# Mutating a nanobody against a Sphingobacterium PqqD family protein

The target is a PqqD family protein from Sphingobacterium: MRLRKDLEVRQVGEDYVIIEPDQGMMDFSKVYTLNETAAWLWNSLKNTDFTVDDVVKLLMEEYELSDNDHKTVEADAENLIAIFKKNNLLAED

The starting binder is a nanobody, numbered sequentially along its chain: QVQLVESGGGPVEAGGSLRLSCAASGRTSRFFAMAWFRQAPGKEREFLSVLFFDIGVTSIADSVKGRFTMSRDPAKITVYLQMNGLKPEDTAVYYCAASRSRRRRDSKTGEGYDDWGQGTQVTVSS

Backbone model:
């Protein structure tokens, strides 16, 4: 799967947001707020073809987690991807 | 300025239970992680557990796995340590610690945390 190339993460104060473009302008009715980890993942996965396992590996390494945490991290990664799909943040096909 | 305040410590008989709380006060927008440590007399500070707020993952030290559980209040910046089956060797000062950003990855050492509470005493009698 891939992230949409027409979207960018913007930092607004301490928050990270993605704002849907509309005819070269920002559509503030379509704002998606990301936490610090989700923003970091977006930038790490941008321009890549990735799987759920790739997200799990990034999280496990970044947070220094052990194999005991793998199932919890996998569930979190799947939930994040589901949120990306629901909000149309993934590239089609 | 952030202040962490632990509570819920005290004397308890072996086999008993305690629930420690750590509340954050002051003006902060968020924490990246909060953790529990303990230090017994004459010993080094020991990592017990950490919660990462962004991903909701809780990791717990093998030495207390199955007896201790970390959780949070979903409505506020408060974390808990539920301690069951307490033993005299659990006697220690218990500390809460917090990290404000992802920049430090040493979640199981004291060097990974920006803010510390004053500690709460747990004394387990036989």

However plausible they seem, the structures and binding effects described here are computed predictions, not measurements.

Design 1. Together, V57Y, R102Y and R105K are predicted to weaken binding. In the parent sequence, the best design so far, V57 in the binder's CDR2 loop rests against target L65. R102 in CDR3 lies against target E36 and W40 and forms a salt bridge with target E62, while binder R105 has no stable partner. The mutant cannot be placed reliably on the target, but tyrosine cannot replace the charge of R102, which is one possible cost.

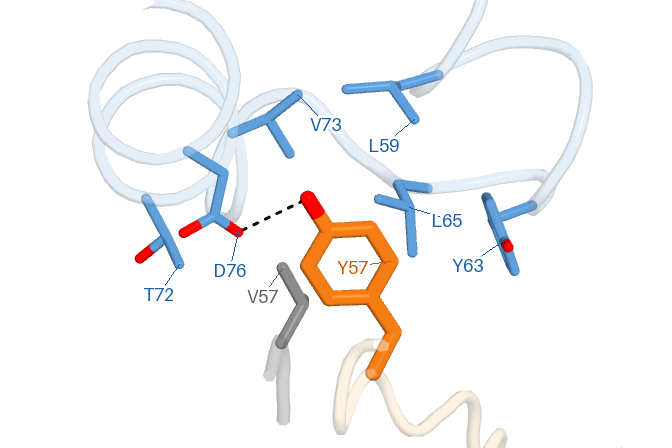
V57Y near target L65, T72 and V73, with the old side chain in gray, the new one in orange and target residues in blue. Here and below, any dashes link polar atoms that lie close in one sampled model; some don't hold up in repeat predictions, and the text doesn't count them.

Design 2. In the model, D54N, S59T and R105K render the binder less sticky toward the target. Binder D54 hydrogen-bonds to the backbone of target E36 and T37 and to the T37 side chain, whereas binder S59 only grazes target D69. No dependable complex emerges for the mutant. Backbone NH groups at the start of a helix often favor a carboxylate, so neutral asparagine may be a poorer partner here.

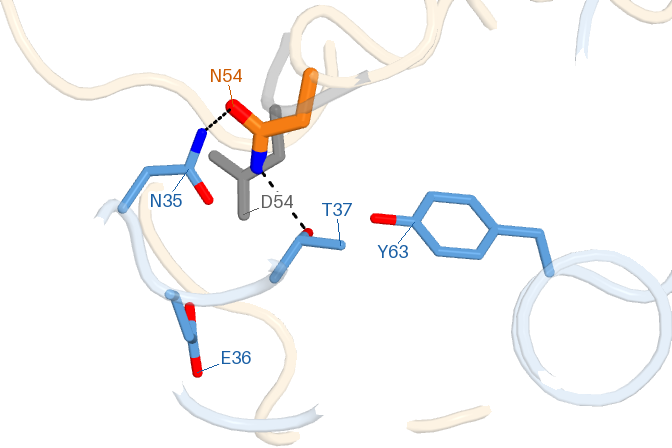
D54N beside target N35, E36 and T37.

Design 3. Once D106R, S107F and K108R are introduced, the predicted interaction strengthens. All three CDR3 positions lie near target E64. Binder D106 puts a negative charge close to that glutamate, and R106 removes the mismatch while making little contact itself. In place of glancing contacts, F107 hydrogen-bonds to target E64 through its own backbone, and R108 bonds to the E64 backbone. Both the charge change and the new bonds may contribute. This design becomes the parent sequence.

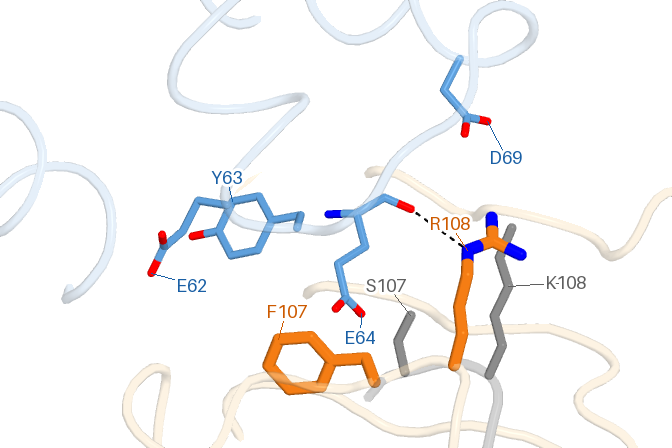
S107F and K108R with target E62, Y63 and E64.

Design 4. The computed result for D54E, S59F and R102H is much weaker binding. In the parent sequence, binder S59 now hydrogen-bonds to target D69, which a phenylalanine side chain cannot do. Mostly uncharged histidine is unlikely to keep the salt bridge from R102 to target E62, and D54E lengthens the acid facing target E36 and T37. The mutant's position is uncertain, and the loss cannot be assigned to any one mutation.

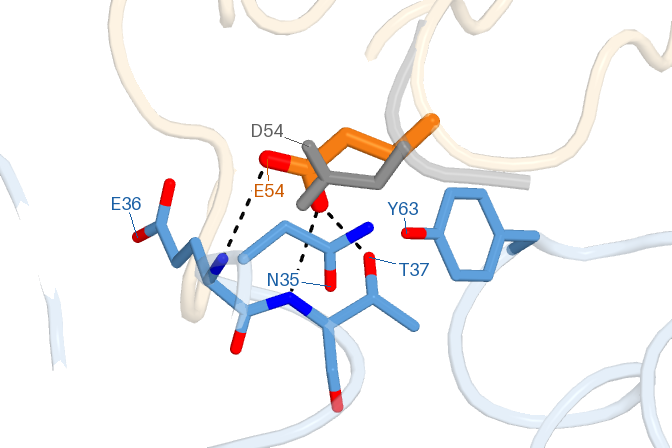
D54E next to target N35, E36 and T37.

Design 5. With F52N, R102Y and F107R in place, the binder is expected to bind far worse. Binder F52 ordinarily sits against target Y63 and L65, a surface that small, polar asparagine would probably cover poorly. The salt bridge from binder R102 is again given up. F107R is harder to judge, because F107 bonds to target E64 through its backbone and the mutant yields no trustworthy structure.

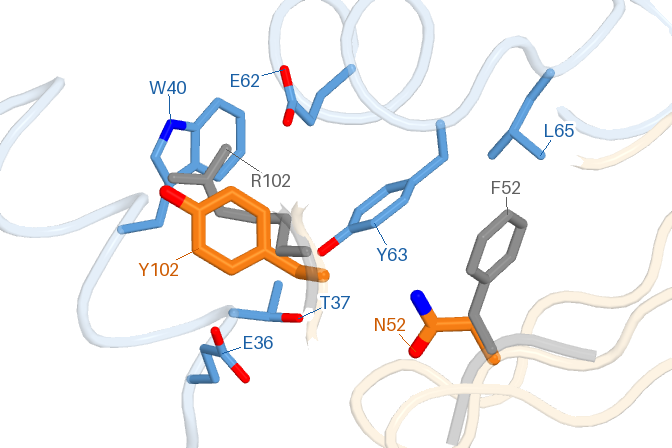
R102Y and F52N among target E36, W40, E62, Y63 and L65.

Design 6. F32K, R105E and R106F greatly weaken predicted binding. In the parent sequence, F32 of CDR1 contacts target Y63, R105 now forms a salt bridge with target E62, and R106 brushes target E64. The new contacts cannot be established. A reasonable inference is that lysine sacrifices aromatic packing, while glutamate at 105 turns an attraction into a repulsion.

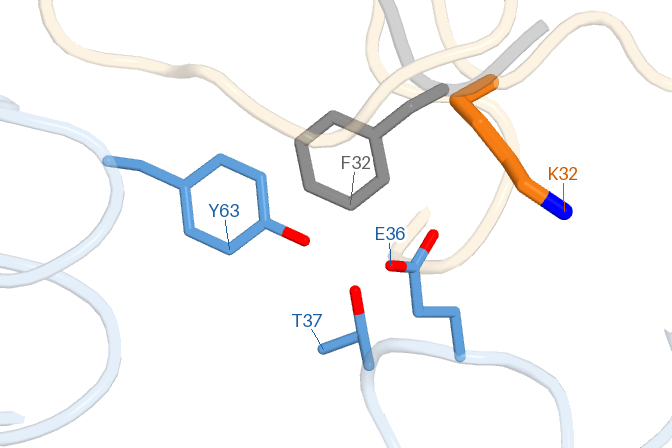
F32K near target E36, T37 and Y63.

Design 7. In the model, S29V, F52A and D54Q make the binder much less sticky toward the target. Binder S29 has only a marginal contact with target E14, so the other mutations are likelier causes. Alanine removes the ring that meets target Y63 and L65, and glutamine removes the charge facing the backbone of target E36 and T37. Without a reliable bound arrangement, this reading remains tentative.

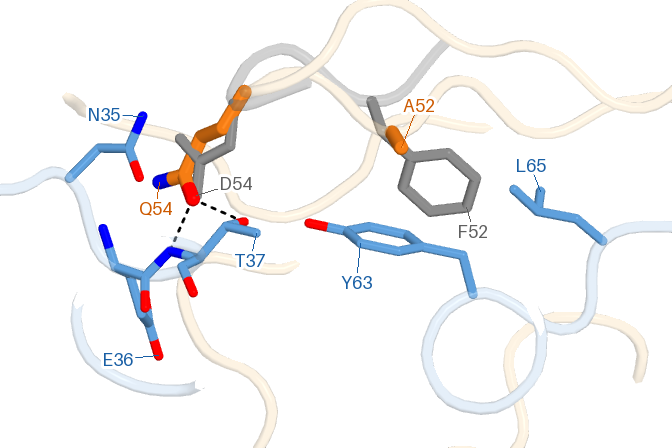
D54Q and F52A with target N35, E36, T37, Y63 and L65.

Design 8. Once D54E, G56S and E111G are introduced, the modelled interaction grows stronger. Binder E54 keeps the hydrogen bonds to target E36 and T37 and adds packing against E36, though the backbone bond to target N35 disappears. Where glycine has no steady contact, S56 bonds to target D76 through both backbone and hydroxyl. Binder V57 gains contact with target D69 and T72 as binder I55 loses target T37 and D76. Position 111 has no lasting contact before or after. Glutamate is evidently acceptable at 54, which suggests that its companions cause the loss in design 4. All three mutations pass into the parent sequence.

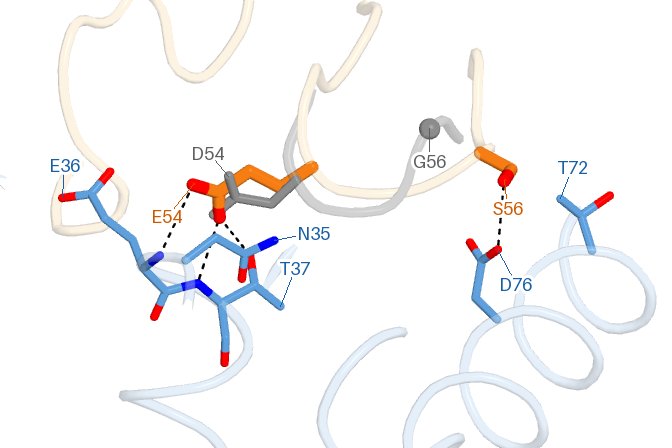
D54E and G56S with target N35, E36, T37, T72 and D76.

Design 9. Weaker binding is computed for E54D, I55V and S56N. Binder D54 recovers its backbone bond to target N35 and keeps the bonds to target E36 and T37, while V55 still touches target Y63. N56, however, only skims target T72 and D76, without the hydrogen bonds that serine makes. That loss is the most visible explanation, although the shorter side chains at 54 and 55 may also matter.

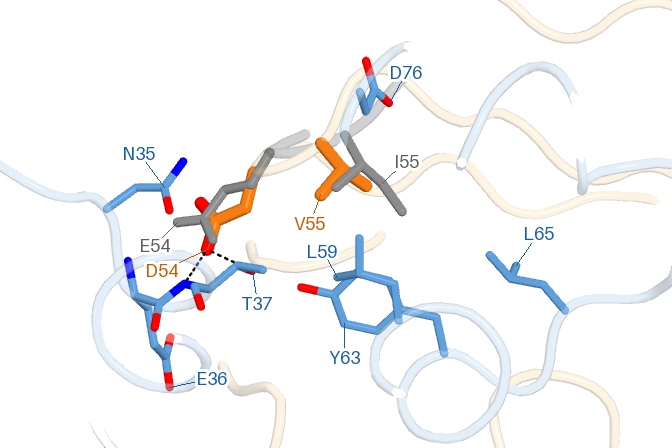
E54D and I55V near target N35, E36, T37 and Y63.

Design 10. With E54R, F107L and R108S in place, the binder is predicted to bind much worse. Arginine brings a long, positive side chain to a site where binder E54 accepts hydrogen bonds from the target backbone. Although target E36 is acidic, those bonds may count for more than its charge. Binder F107 and R108 both bond to target E64, and serine would probably lose the packing that R108 adds there. The mutant has no well-defined placement against which to check these ideas.

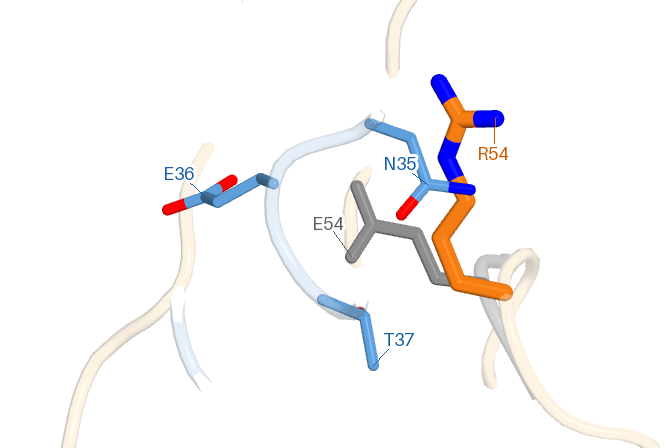
E54R beside target N35, E36 and T37.

Design 11. F52H, I55V and S101R weaken binding in the prediction. Binder H52 and V55 both retain contact with target Y63. R101 replaces a faint contact with target E36 by a salt bridge and also hydrogen-bonds to target Y16, so the contacts alone do not explain the result. Perhaps the more polar histidine and smaller valine cover the target tyrosine less well.

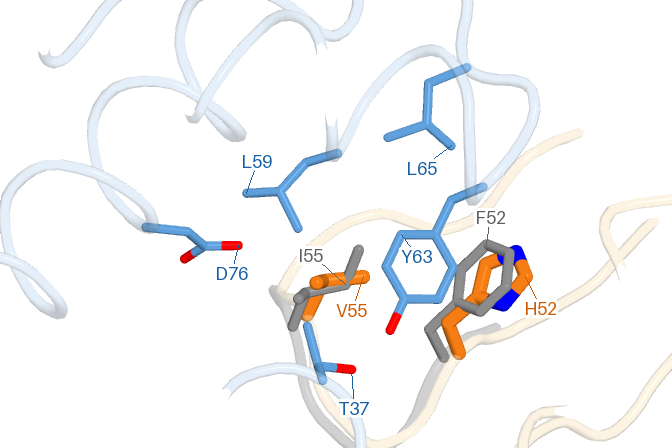
I55V and F52H around target T37, Y63 and L65.

Design 12. As modelled, I55F, R102P and R105L leave the binder far less sticky toward the target. Both arginines form salt bridges with target E62 in the parent sequence, and neither replacement can do so. Proline also constrains the backbone, through which binder R102 bonds to target E36, and phenylalanine may crowd the spot where I55 meets target Y63. These are chemical inferences, since the mutant settles into no convincing complex.

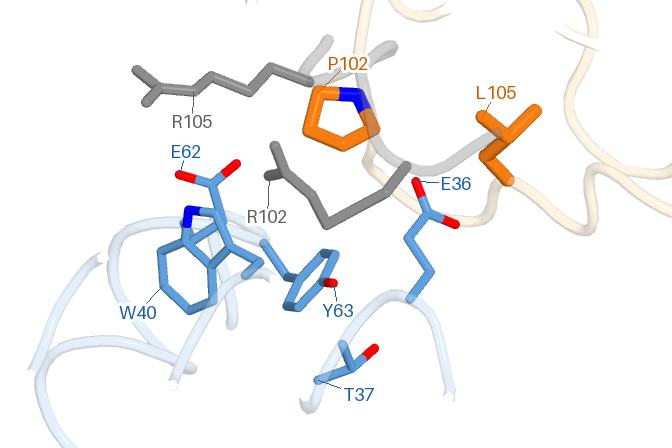
R102P and R105L with target E36, W40 and E62.

Design 13. Once V57T, R103E and T109S are introduced, the computed interaction strengthens. Threonine resembles valine in shape but carries a hydroxyl. Binder T57 keeps the packing against target L65 and D69, adds target V73, and forms hydrogen bonds with target T72, D76 and the V73 backbone. Binder E103 scarcely reaches target E36, and position 109 still has no steady partner. Elsewhere, binder I55 regains target D76 and the R106 backbone bonds to target E64. The contacts suggest V57T as the main contributor, though it is not tested alone. The parent sequence takes on all three mutations.

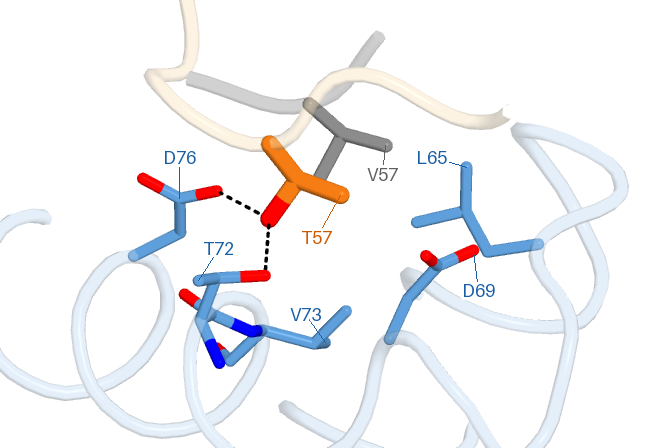
V57T among target L65, D69, T72, V73 and D76.

Design 14. For R30P, S56G and R100K, the computed binding is much weaker. Binder R30 in CDR1 forms salt bridges with target E14 and D15 and bonds to the E14 backbone, and proline keeps none of this. G56 loses the bonds to target D76, and neighboring T57 loses its bonds to target T72 and V73, suggesting that serine helps position the loop. Binder position 100 stays at the fringe of target E36.

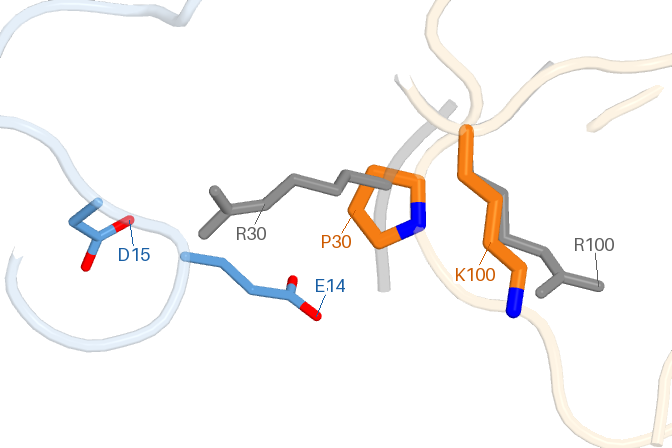
R30P and R100K, shown with target E14 and D15.

Design 15. With R30K, I55V and R102F in place, the binder is expected to hold the target far less well. Despite its positive charge, K30 fails to keep the contacts with target E14 and D15, perhaps lacking arginine's reach and forked tip. V55 retains target D76 but loses target Y63. F102 keeps the backbone bond to target E36 and packs against target E36, W40, E62 and Y63, yet has no salt bridge. Binder T57 and R106 also lose contacts, and the broader packing at 102 does not offset the combined losses.

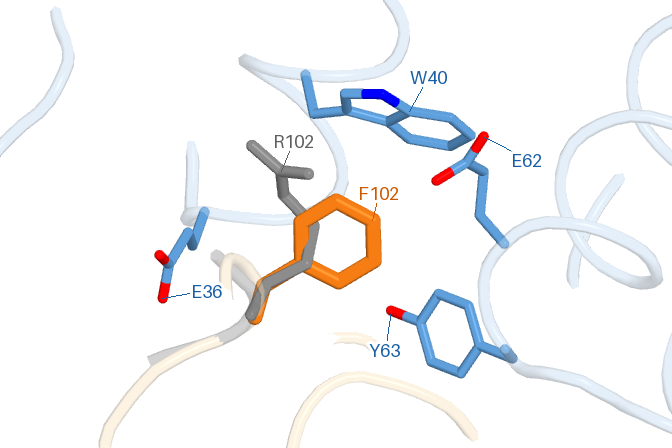
R102F beside target E36, W40, E62 and Y63.

Design 16. F32H, F52L and R108K sharply weaken predicted binding. Binder H32 gains a hydrogen bond to target E36 but leaves target Y63, while L52 still touches Y63 and also reaches target L65. K108 bonds to the backbone of target E64 without arginine's packing. Farther away, binder R30 loses its salt bridge with target E14 and T57 its bonds to target T72, so these modest substitutions may shift how the whole binder sits.

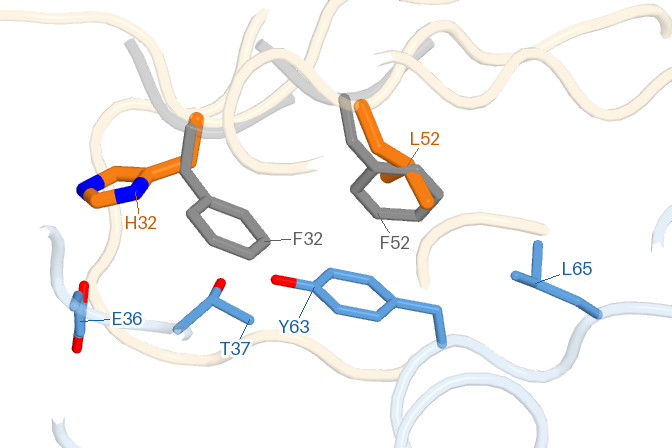
F32H and F52L near target E36, Y63 and L65.

Design 17. In the model, F32M, T57E and R102L render the binder much less sticky toward the target. M32 preserves the contacts with target E36 and Y63. E57 keeps some hydrogen bonds but brings a negative charge close to target D69 and D76, and binder S59 and S56 each lose a bond to those respective residues. L102 packs broadly but cannot form the salt bridge with target E62. Added repulsion and lost attraction probably act together.

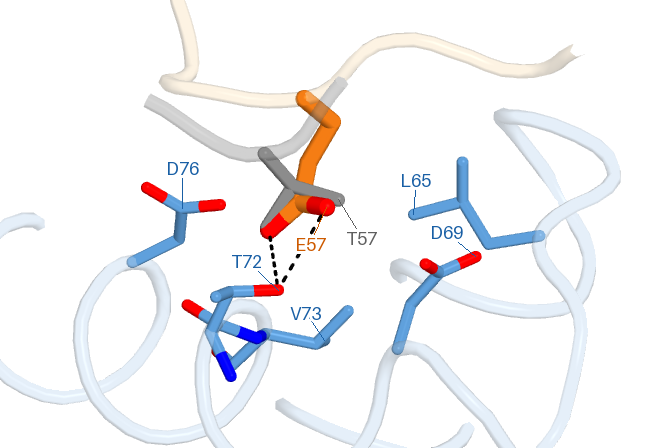
T57E among target L65, D69, T72, V73 and D76.

Design 18. Once R100Y, R105H and R108Y are introduced, the predicted interaction weakens. Binder position 100 remains peripheral, and Y108 still packs against and bonds to target E64. H105 loses both the salt bridge with target E62 and the bond to the target E61 backbone, making it the likeliest cause. The binder also loses the R30 salt bridge to target E14, the S59 bond to target D69 and the F107 contact with target Y63.

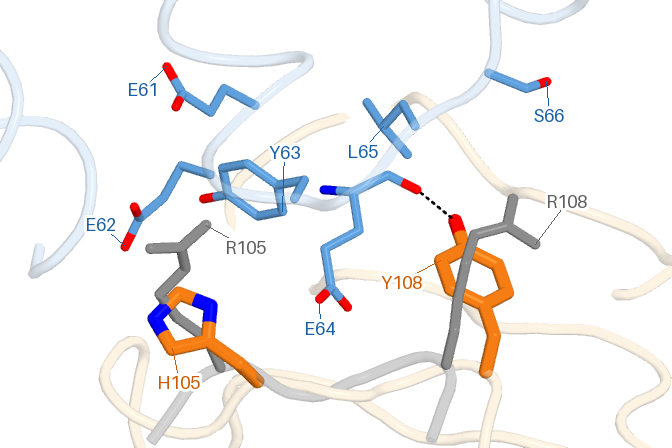
R108Y and R105H with target E61, E62, Y63 and E64.

The best design overall is design 13, which carries D54E, G56S, V57T, R103E, D106R, S107F, K108R, T109S and E111G. It is predicted to bind far better than the starting nanobody, and its interface is modelled with confidence.

Its sequence is: QVQLVESGGGPVEAGGSLRLSCAASGRTSRFFAMAWFRQAPGKEREFLSVLFFEISTTSIADSVKGRFTMSRDPAKITVYLQMNGLKPEDTAVYYCAASRSRERRRFRSGGGYDDWGQGTQVTVSS

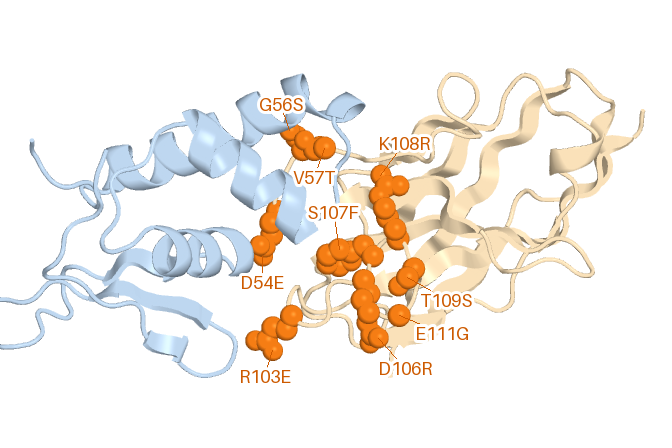
The whole final complex, with the target in pale blue, the binder in pale orange and side chains that differ from the start as orange spheres.

The predictions favor a binder that covers target Y63 and L65 with nonpolar groups and meets the surrounding acidic residues with arginines and small hydrogen-bond donors. Binder F32, F52, I55 and F107 gather around target Y63. Arginine is favored at binder position 30, facing target E14 and D15, and at 102 and 105, facing target E62. Binder residues 106 to 108 hold target E64 largely through their backbone, with arginine at both ends. In CDR2, small hydroxyl side chains at 56, 57 and 59 suit the target helix bearing D69, T72 and D76, while a carboxylate at 54 suits the backbone of target E36 and T37.

Because the mutations come in groups, each preference is an inference. The predictions disfavor neutral or positive residues at binder position 54, acids at 57, 105 or 106, and smaller or more polar replacements around target Y63. They also disfavor exchanging the salt-bridging arginines, even for lysine or for a hydrophobic residue that touches more of the target.